# Designing a nanobody against a YdeI/OmpD-associated protein

The target is a Bacillota protein annotated as "bacteriocin-protection, YdeI or OmpD-associated", possibly one domain of a longer chain. Its site spans helices and a loop, with a hydrophobic center and polar, charged edges.

Target sequence: MLDAEDKRGLPLGFGMALAQNTEALNHFGSLTKEQQQRVIDRTKTIRSKSEMKQYIAQLAQNPSAFY

Starting nanobody: QVQLQESGGGLVQAGGSLRLSCAASGRTSDIFVMGWFRQAPGKEREFVATVNLIDGTIVYADFVKGRFTLSRDNAKNMVYLQMNSLKPEDTAVYYCGALSVYRSGGSPVLKVYWGQGTQVTVSS

Co-folded model of the target and the binder:
């Protein structure tokens, strides 16, 4: 269920999807606070696990495309 | 901040078993995902098994094929990896990883933490 958020505003499905793609996880961990926020904000419109998986894969391959 | 300490690695013959442990300390209340990752020489670090600490959902990498079992002790902020039927290709440094999230200035900030790793060597 991708519309559920914890009390900190992060979709619960985002963290698990990120953890399952170590390349994306490493890239995301290197981002600034502002860059992380842009990535996280875009996840709030994602409504399926398939869309989330594709988004995470794009993050792994071209993180700069999200500026 | 969060500190992660792995233990339980070692040398084992193919077909054998090992149990890895990871202890989390520090600001552990912000941790929402923990898991195990591994990195063989010359390869990228890859996910092995992860757990969502909020709902208990566990996911394994395809190569695990039922050989590894992730478990946790929430009261102690511990996660474990029981590794059975080990193969030489499982040889790697195994890392505990944790994802934490907290608010800073009204925005969520996600931090990724890694332990120092524990060597697992499986001889044929």
């Amino acid at each position: 269920m991708l519309d559920a958020e914890d009390k900190r505003g992060l979709p619960l499905g985002f963290g698990m999807a990120l953890a399952q793609n170590t390349e994306a996880l490493n890239h995301f961990g290197s981002l600034t606070k502002e860059q992380q926020q842009r990535v996280i904000d875009r996840t709030k419109t994602i409504r399926s696990k398939s869309e989330m998986k594709q988004y995470i894969a794009q993050l792994a391959q071209n993180p700069s495309a999200f500026y | 901040q969060v500190q992660l300490q792995e233990s339980g690695g070692g040398l084992v013959q193919a077909g054998g078993s090992l149990r890895l442990s990871c202890a989390a300390s520090g600001r552990t209340s912000d941790i929402f995902v923990m898991g195990w990752f591994r990195q063989a020489p010359g390869k990228e670090r890859e996910f092995v098994a992860t757990v969502n600490l909020i709902d208990g959902t566990i996911v394994y990498a395809d190569f695990v094929k039922g050989r590894f079992t992730l478990s946790r002790d929430n009261a102690k902020n511990m996660v474990y990896l029981q590794m059975n039927s080990l193969k030489p290709e499982d040889t790697a440094v195994y890392y505990c990883g944790a994802l934490s999230v907290y608010r800073s200035g009204g925005s969520p900030v996600l931090k990724v933490y890694w332990g120092q790793g524990t060597q697992v060597t499986v001889s044929s």

All structures and binding outcomes here are computed predictions, not experimental findings. Residues are numbered sequentially along each chain, without an antibody numbering scheme.

The binder meets the site with its three variable loops, CDR1 to CDR3, and part of its framework. Each variant edits the best design so far, and its edits carry forward only if it ranks better.

## 1. Positions 32 and 112

This variant puts glutamine in place of Phe32 in CDR1 and tryptophan in place of Val112 in CDR3. Phe32 rests against target Leu10 and Gly15, and Val112 against target Leu25.

It ranks worse. Gln32 hydrogen-bonds to target Asp6, while Trp112 touches target Ala19 and Leu25. Lost aromatic packing may be the cost, though neither edit is tested alone.

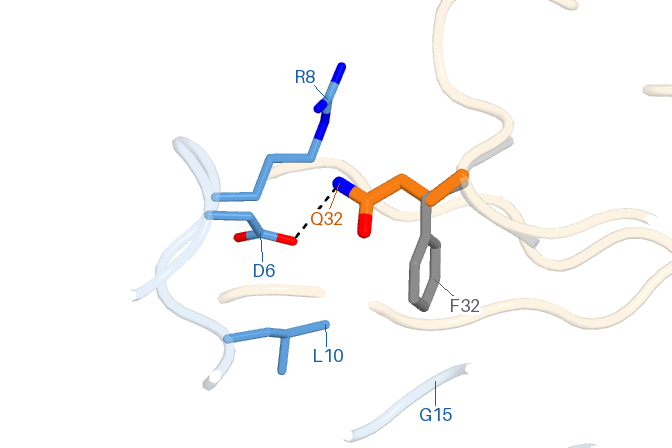
Glutamine (orange) in place of Phe32 (gray), with target Asp6, Leu10 and Gly15 (blue). The close-ups each come from a single predicted structure, whose polar contacts are dashed; the text counts only contacts that most of the models share.

## 2. Positions 50, 107 and 109

Isoleucine goes in place of Thr50 in CDR2, and glutamine in place of both Ser107 and Val109 in CDR3. Thr50 grazes target Met16, Ala19 and Gln20, Ser107 grazes target Lys33 and Gln37, and Val109 leans on that lysine.

The ranking is essentially unchanged. Ile50 packs more closely against the same neighbors and the glutamines add little, so closer contact need not improve a design.

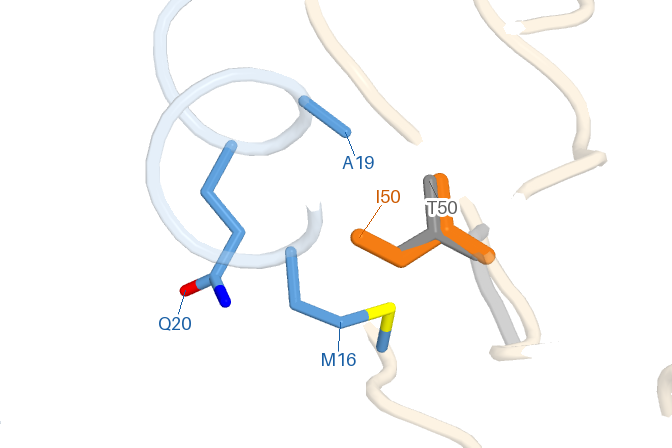
Isoleucine in place of Thr50, with target Met16, Ala19 and Gln20.

## 3. Positions 29 and 30

CDR1 receives arginine in place of both Ser29 and Asp30, which only brush target Arg8.

The variant ranks better, and both edits are kept. Arg29 contacts target Met1, while Arg30 lies against target Leu2 and forms a salt bridge with target Asp6. Long, positive side chains probably suit this acidic N-terminal segment.

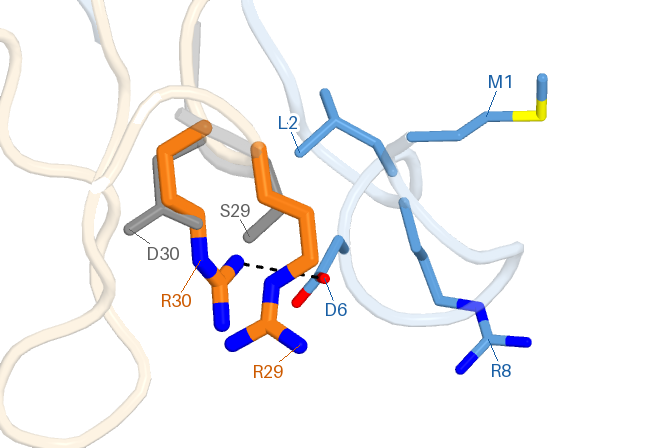
Arginines in place of Ser29 and Asp30, with target Met1, Leu2, Asp6 and Arg8.

## 4. Position 107

The edit is leucine in place of Ser107, which now sits against target Gln37.

The design ranks about the same. Leucine meets the same glutamine, a polar partner that probably offers little reward for added hydrophobic bulk.

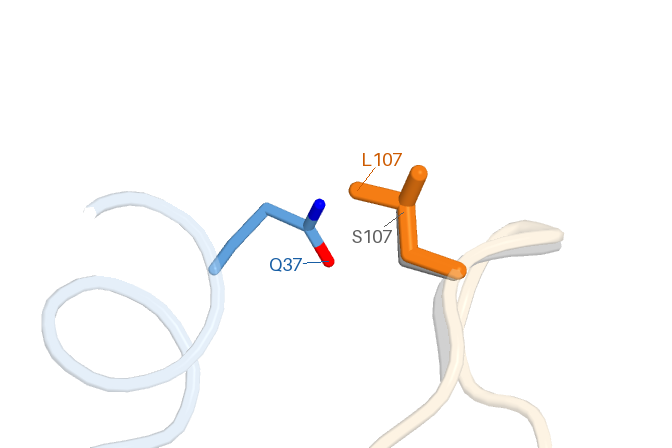
Leucine in place of Ser107, with target Gln37.

## 5. Positions 52, 109 and 111

This variant has serine in place of Asn52 in CDR2, with threonine in place of Val109 and asparagine in place of Lys111 in CDR3. Asn52 touches target Met16, Val109 touches target Lys33, and Lys111 has no consistent partner.

It ranks better, so all three edits carry forward. Ser52 stays on target Met16, while Thr109 and Asn111 hydrogen-bond to target Gln36 and Lys33, respectively. Neutral polar groups plausibly suit this helix, but no single edit can take the credit.

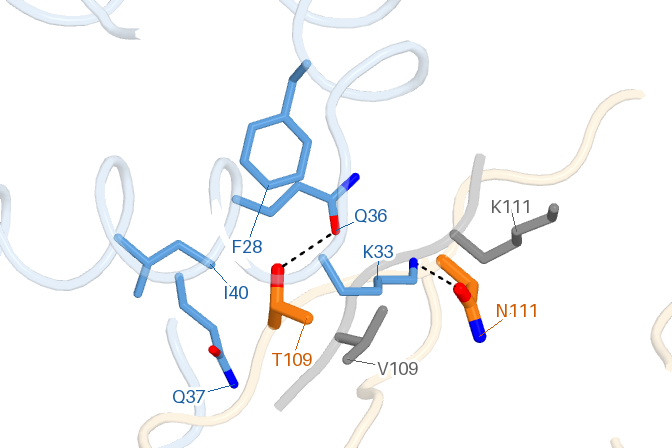
Threonine in place of Val109 and asparagine in place of Lys111, with target Lys33, Gln36 and Gln37.

## 6. Position 101

CDR3 takes tyrosine in place of Val101, which nestles against target Leu10.

The result ranks far worse. The ring contacts target Asp6, Gly9, Leu10 and Pro11, with a hydrogen bond to the Gly9 backbone, but binder Arg103 loses its bond to the Asp6 backbone. The extra bulk may displace useful neighbors.

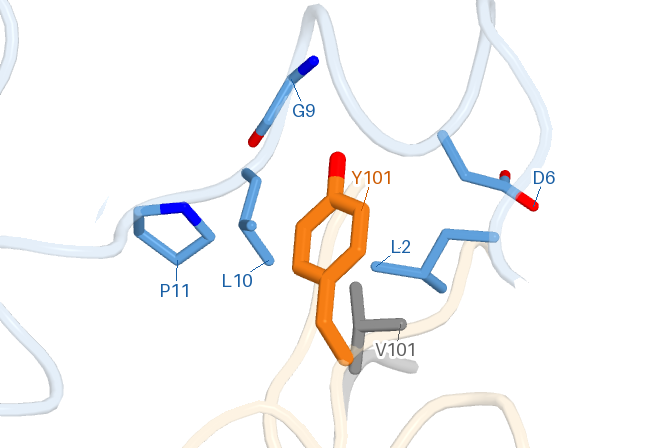
Tyrosine in place of Val101, with target Asp6, Gly9, Leu10 and Pro11.

## 7. Positions 103 and 109

Tyrosine goes in place of Arg103 and isoleucine in place of Thr109, both in CDR3. Arg103 hydrogen-bonds to the target backbone at Glu5, Asp6 and Arg8, and Thr109 to target Gln36.

This pair ranks far worse. Of those bonds, only the one to Asp6 survives, and Ile109 scarcely reaches the target. Binder Arg29 also loses salt bridges, so the damage probably extends beyond the edited loop.

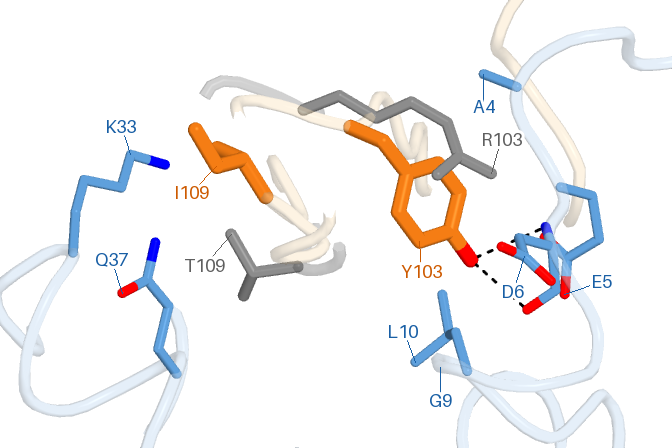
Tyrosine in place of Arg103 and isoleucine in place of Thr109, with target Glu5, Asp6, Lys33 and Gln37.

## 8. Positions 29 and 50

The edits are glycine in place of Arg29 and tyrosine in place of Thr50. At this stage Arg29 forms salt bridges with target Asp3 and Asp6, and Thr50 touches target Ala19.

The variant ranks far worse. Its placement on the target is too uncertain for contacts to be read, so lost charge pairing and crowding by tyrosine remain conjectures.

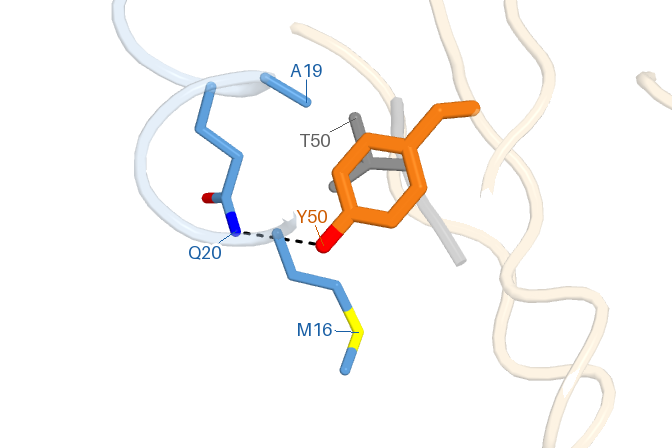
Tyrosine in place of Thr50, with target Met16, Ala19 and Gln20.

## 9. Position 103

Asparagine stands in place of Arg103, the partner of the target backbone at Glu5, Asp6 and Arg8.

The design ranks worse. Asn103 bonds to the same residues, although binder Arg30, Phe32 and Ile54 lose some earlier packing. Arginine's charge or reach therefore seems to matter beyond its hydrogen bonds.

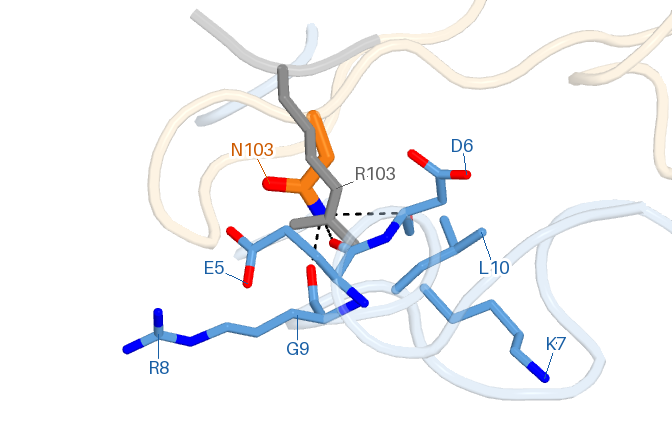
Asparagine in place of Arg103, with target Glu5, Asp6 and Arg8.

## 10. Position 29

Here alanine goes in place of Arg29, which pairs with target Asp3 and Asp6.

This single edit ranks far worse. Ala29 makes no lasting contact, and neighboring Arg30 lets go of target Leu2 and Asp6. Arg29 appears to hold this part of CDR1 against the target.

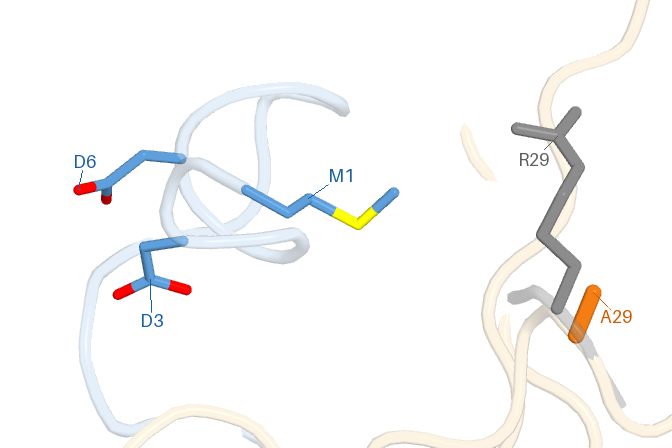
Alanine in place of Arg29, with target Met1, Asp3 and Asp6.

## 11. Positions 99 and 101

CDR3 receives isoleucine in place of Leu99 and alanine in place of Val101, which touch target Gly15 and Leu10, respectively.

Together they rank worse. Ile99 shifts to target Ala19 and Leu25. Ala101 still reaches target Leu10, but binder Phe32 and Ile54 no longer do, suggesting a loosened hydrophobic cluster.

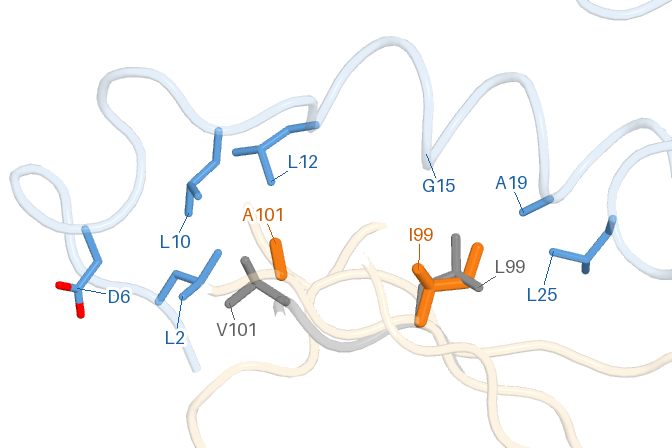
Isoleucine in place of Leu99 and alanine in place of Val101, with target Leu10, Gly15, Ala19 and Leu25.

## 12. Positions 51, 103 and 108

This variant has arginine in place of Val51, serine in place of Arg103 and asparagine in place of Pro108. Val51 in CDR2 skims target Met16, Arg103 bonds to the target's N-terminal backbone, and Pro108 in CDR3 rests on target Gly9.

It ranks worse. Asn108 gains hydrogen bonds to target Gly9, Gln37 and Lys44, but Ser103 bonds only to target Asp6, and binder Arg29 loses its salt bridges. The N-terminal losses seem to outweigh the gains.

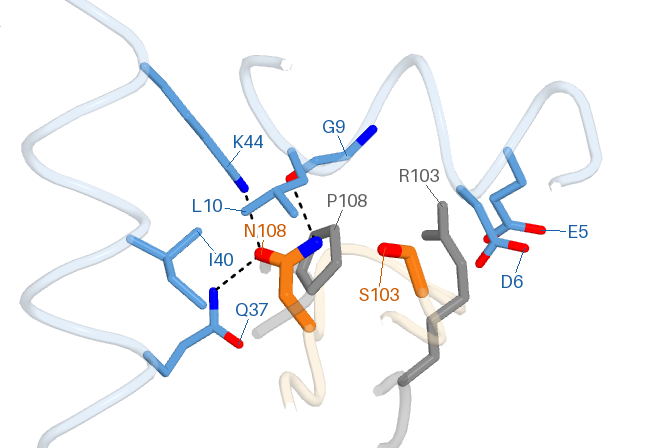
Asparagine in place of Pro108 and serine in place of Arg103, with target Asp6, Gly9, Gln37 and Lys44.

## 13. Positions 103, 104 and 105

CDR3 takes leucine in place of Arg103, methionine in place of Ser104 and phenylalanine in place of Gly105. Arg103 holds the target's N-terminal backbone, while Ser104 brushes target Gln37 and the Gly105 backbone hydrogen-bonds to it.

The combination ranks far worse. None of the new residues keeps steady contact, and binder Arg29 again loses its salt bridges. Hydrophobic side chains probably match these polar surroundings poorly.

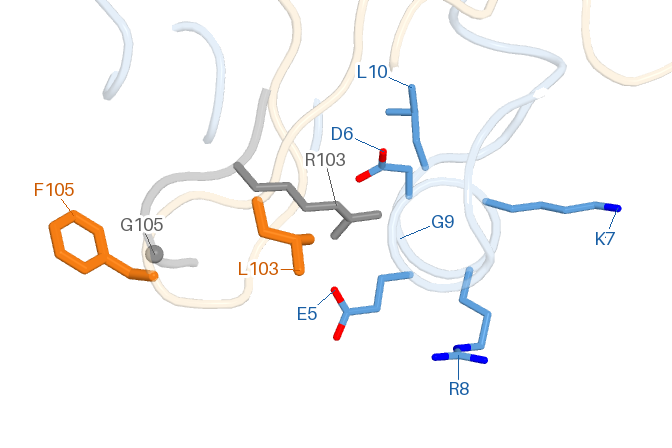
Leucine in place of Arg103 and phenylalanine in place of Gly105, with target Glu5, Asp6 and Arg8.

## 14. Positions 29 and 52

Two starting residues return: serine in place of Arg29 and asparagine in place of Ser52. Arg29 pairs with target Asp3 and Asp6, and Ser52 touches target Met16.

The reversion ranks far worse. Asn52 keeps the methionine contact, but Ser29 merely grazes target Met1 and Leu2. Given variant 10, losing the arginine is the likelier cause.

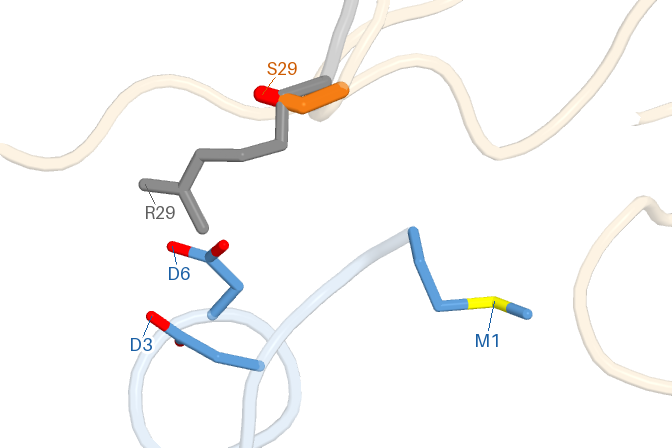
Serine in place of Arg29, with target Met1, Asp3 and Asp6.

## 15. Position 99

Methionine goes in place of Leu99, which lies over target Gly15.

The ranking hardly moves. Met99 also reaches target Leu18 and Ala19, while binder Phe32 slips off target Gly15, so gains and losses may cancel.

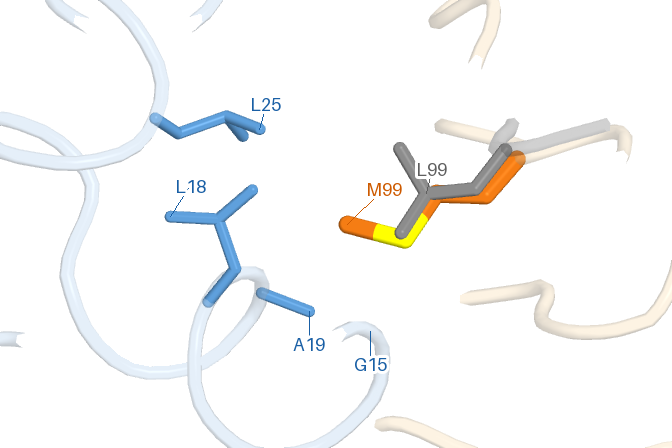
Methionine in place of Leu99, with target Gly15, Leu18 and Ala19.

## 16. Position 112

The edit is histidine in place of Val112, which contacts target Leu25.

The variant ranks better and is kept. His112 touches the same leucine, so its own contacts do not explain the gain. Small shifts elsewhere may contribute, as the backbones of binder Arg45 and Ser104 bond to target Thr22 and Gln37, but these bonds also appear in variant 15 without benefit.

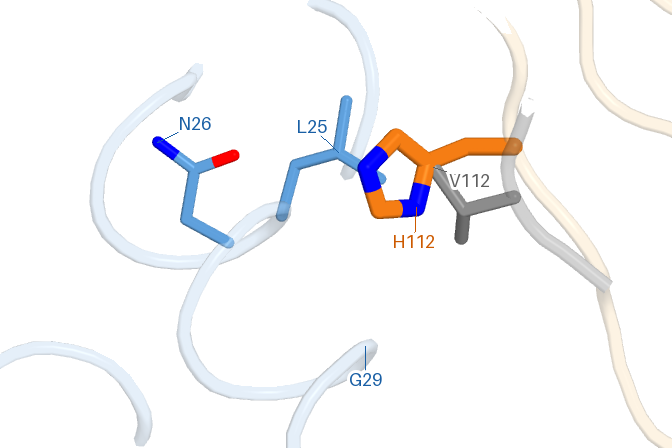
Histidine in place of Val112, with target Leu25, Asn26 and Gly29.

## What the target wants from a binder

The best design overall is variant 16, which carries Arg29, Arg30, Ser52, Thr109, Asn111 and His112. It ranks far better than the start, and its interface is predicted with confidence.

Final sequence: QVQLQESGGGLVQAGGSLRLSCAASGRTRRIFVMGWFRQAPGKEREFVATVSLIDGTIVYADFVKGRFTLSRDNAKNMVYLQMNSLKPEDTAVYYCGALSVYRSGGSPTLNHYWGQGTQVTVSS

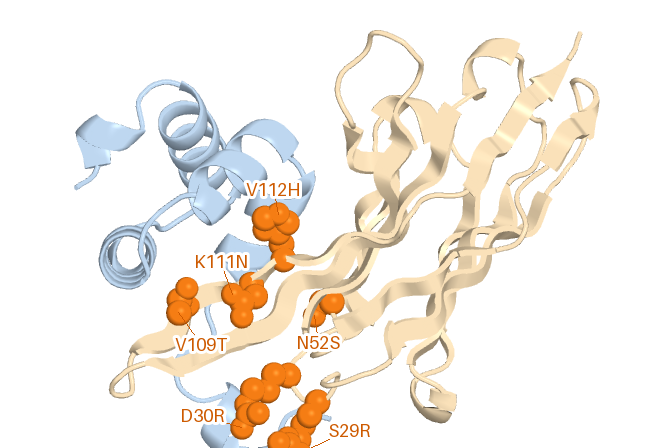
The final complex, with the target pale blue, the binder pale orange and side chains that differ from the start as orange spheres.

The predictions favor arginines at binder positions 29, 30 and 103, facing the target's acidic N-terminal segment. Single edits support Arg29 and Arg103, whereas Arg30 is tested only in a pair. Arg29's exact role is uncertain, since the final model has it on target Met1 and Leu2 without its earlier salt bridges.

At the center, the favored design keeps hydrophobic side chains: Phe32, Ile54 and a compact Val101 around target Leu10, Leu99 on target Gly15, and Leu110 against target Pro11, Phe14 and Phe28. Methionine is tolerated at binder position 99, and histidine is preferred to valine at 112. Toward target Gln36 and Gln37, the design presents small polar residues, Ser104, Ser107 and Thr109.

The predictions argue against a short side chain at binder position 29, a bulky ring at 101 and a hydrophobic run from 103 to 105. In these variants, new contacts elsewhere do not make up for replacing Arg29 or Arg103.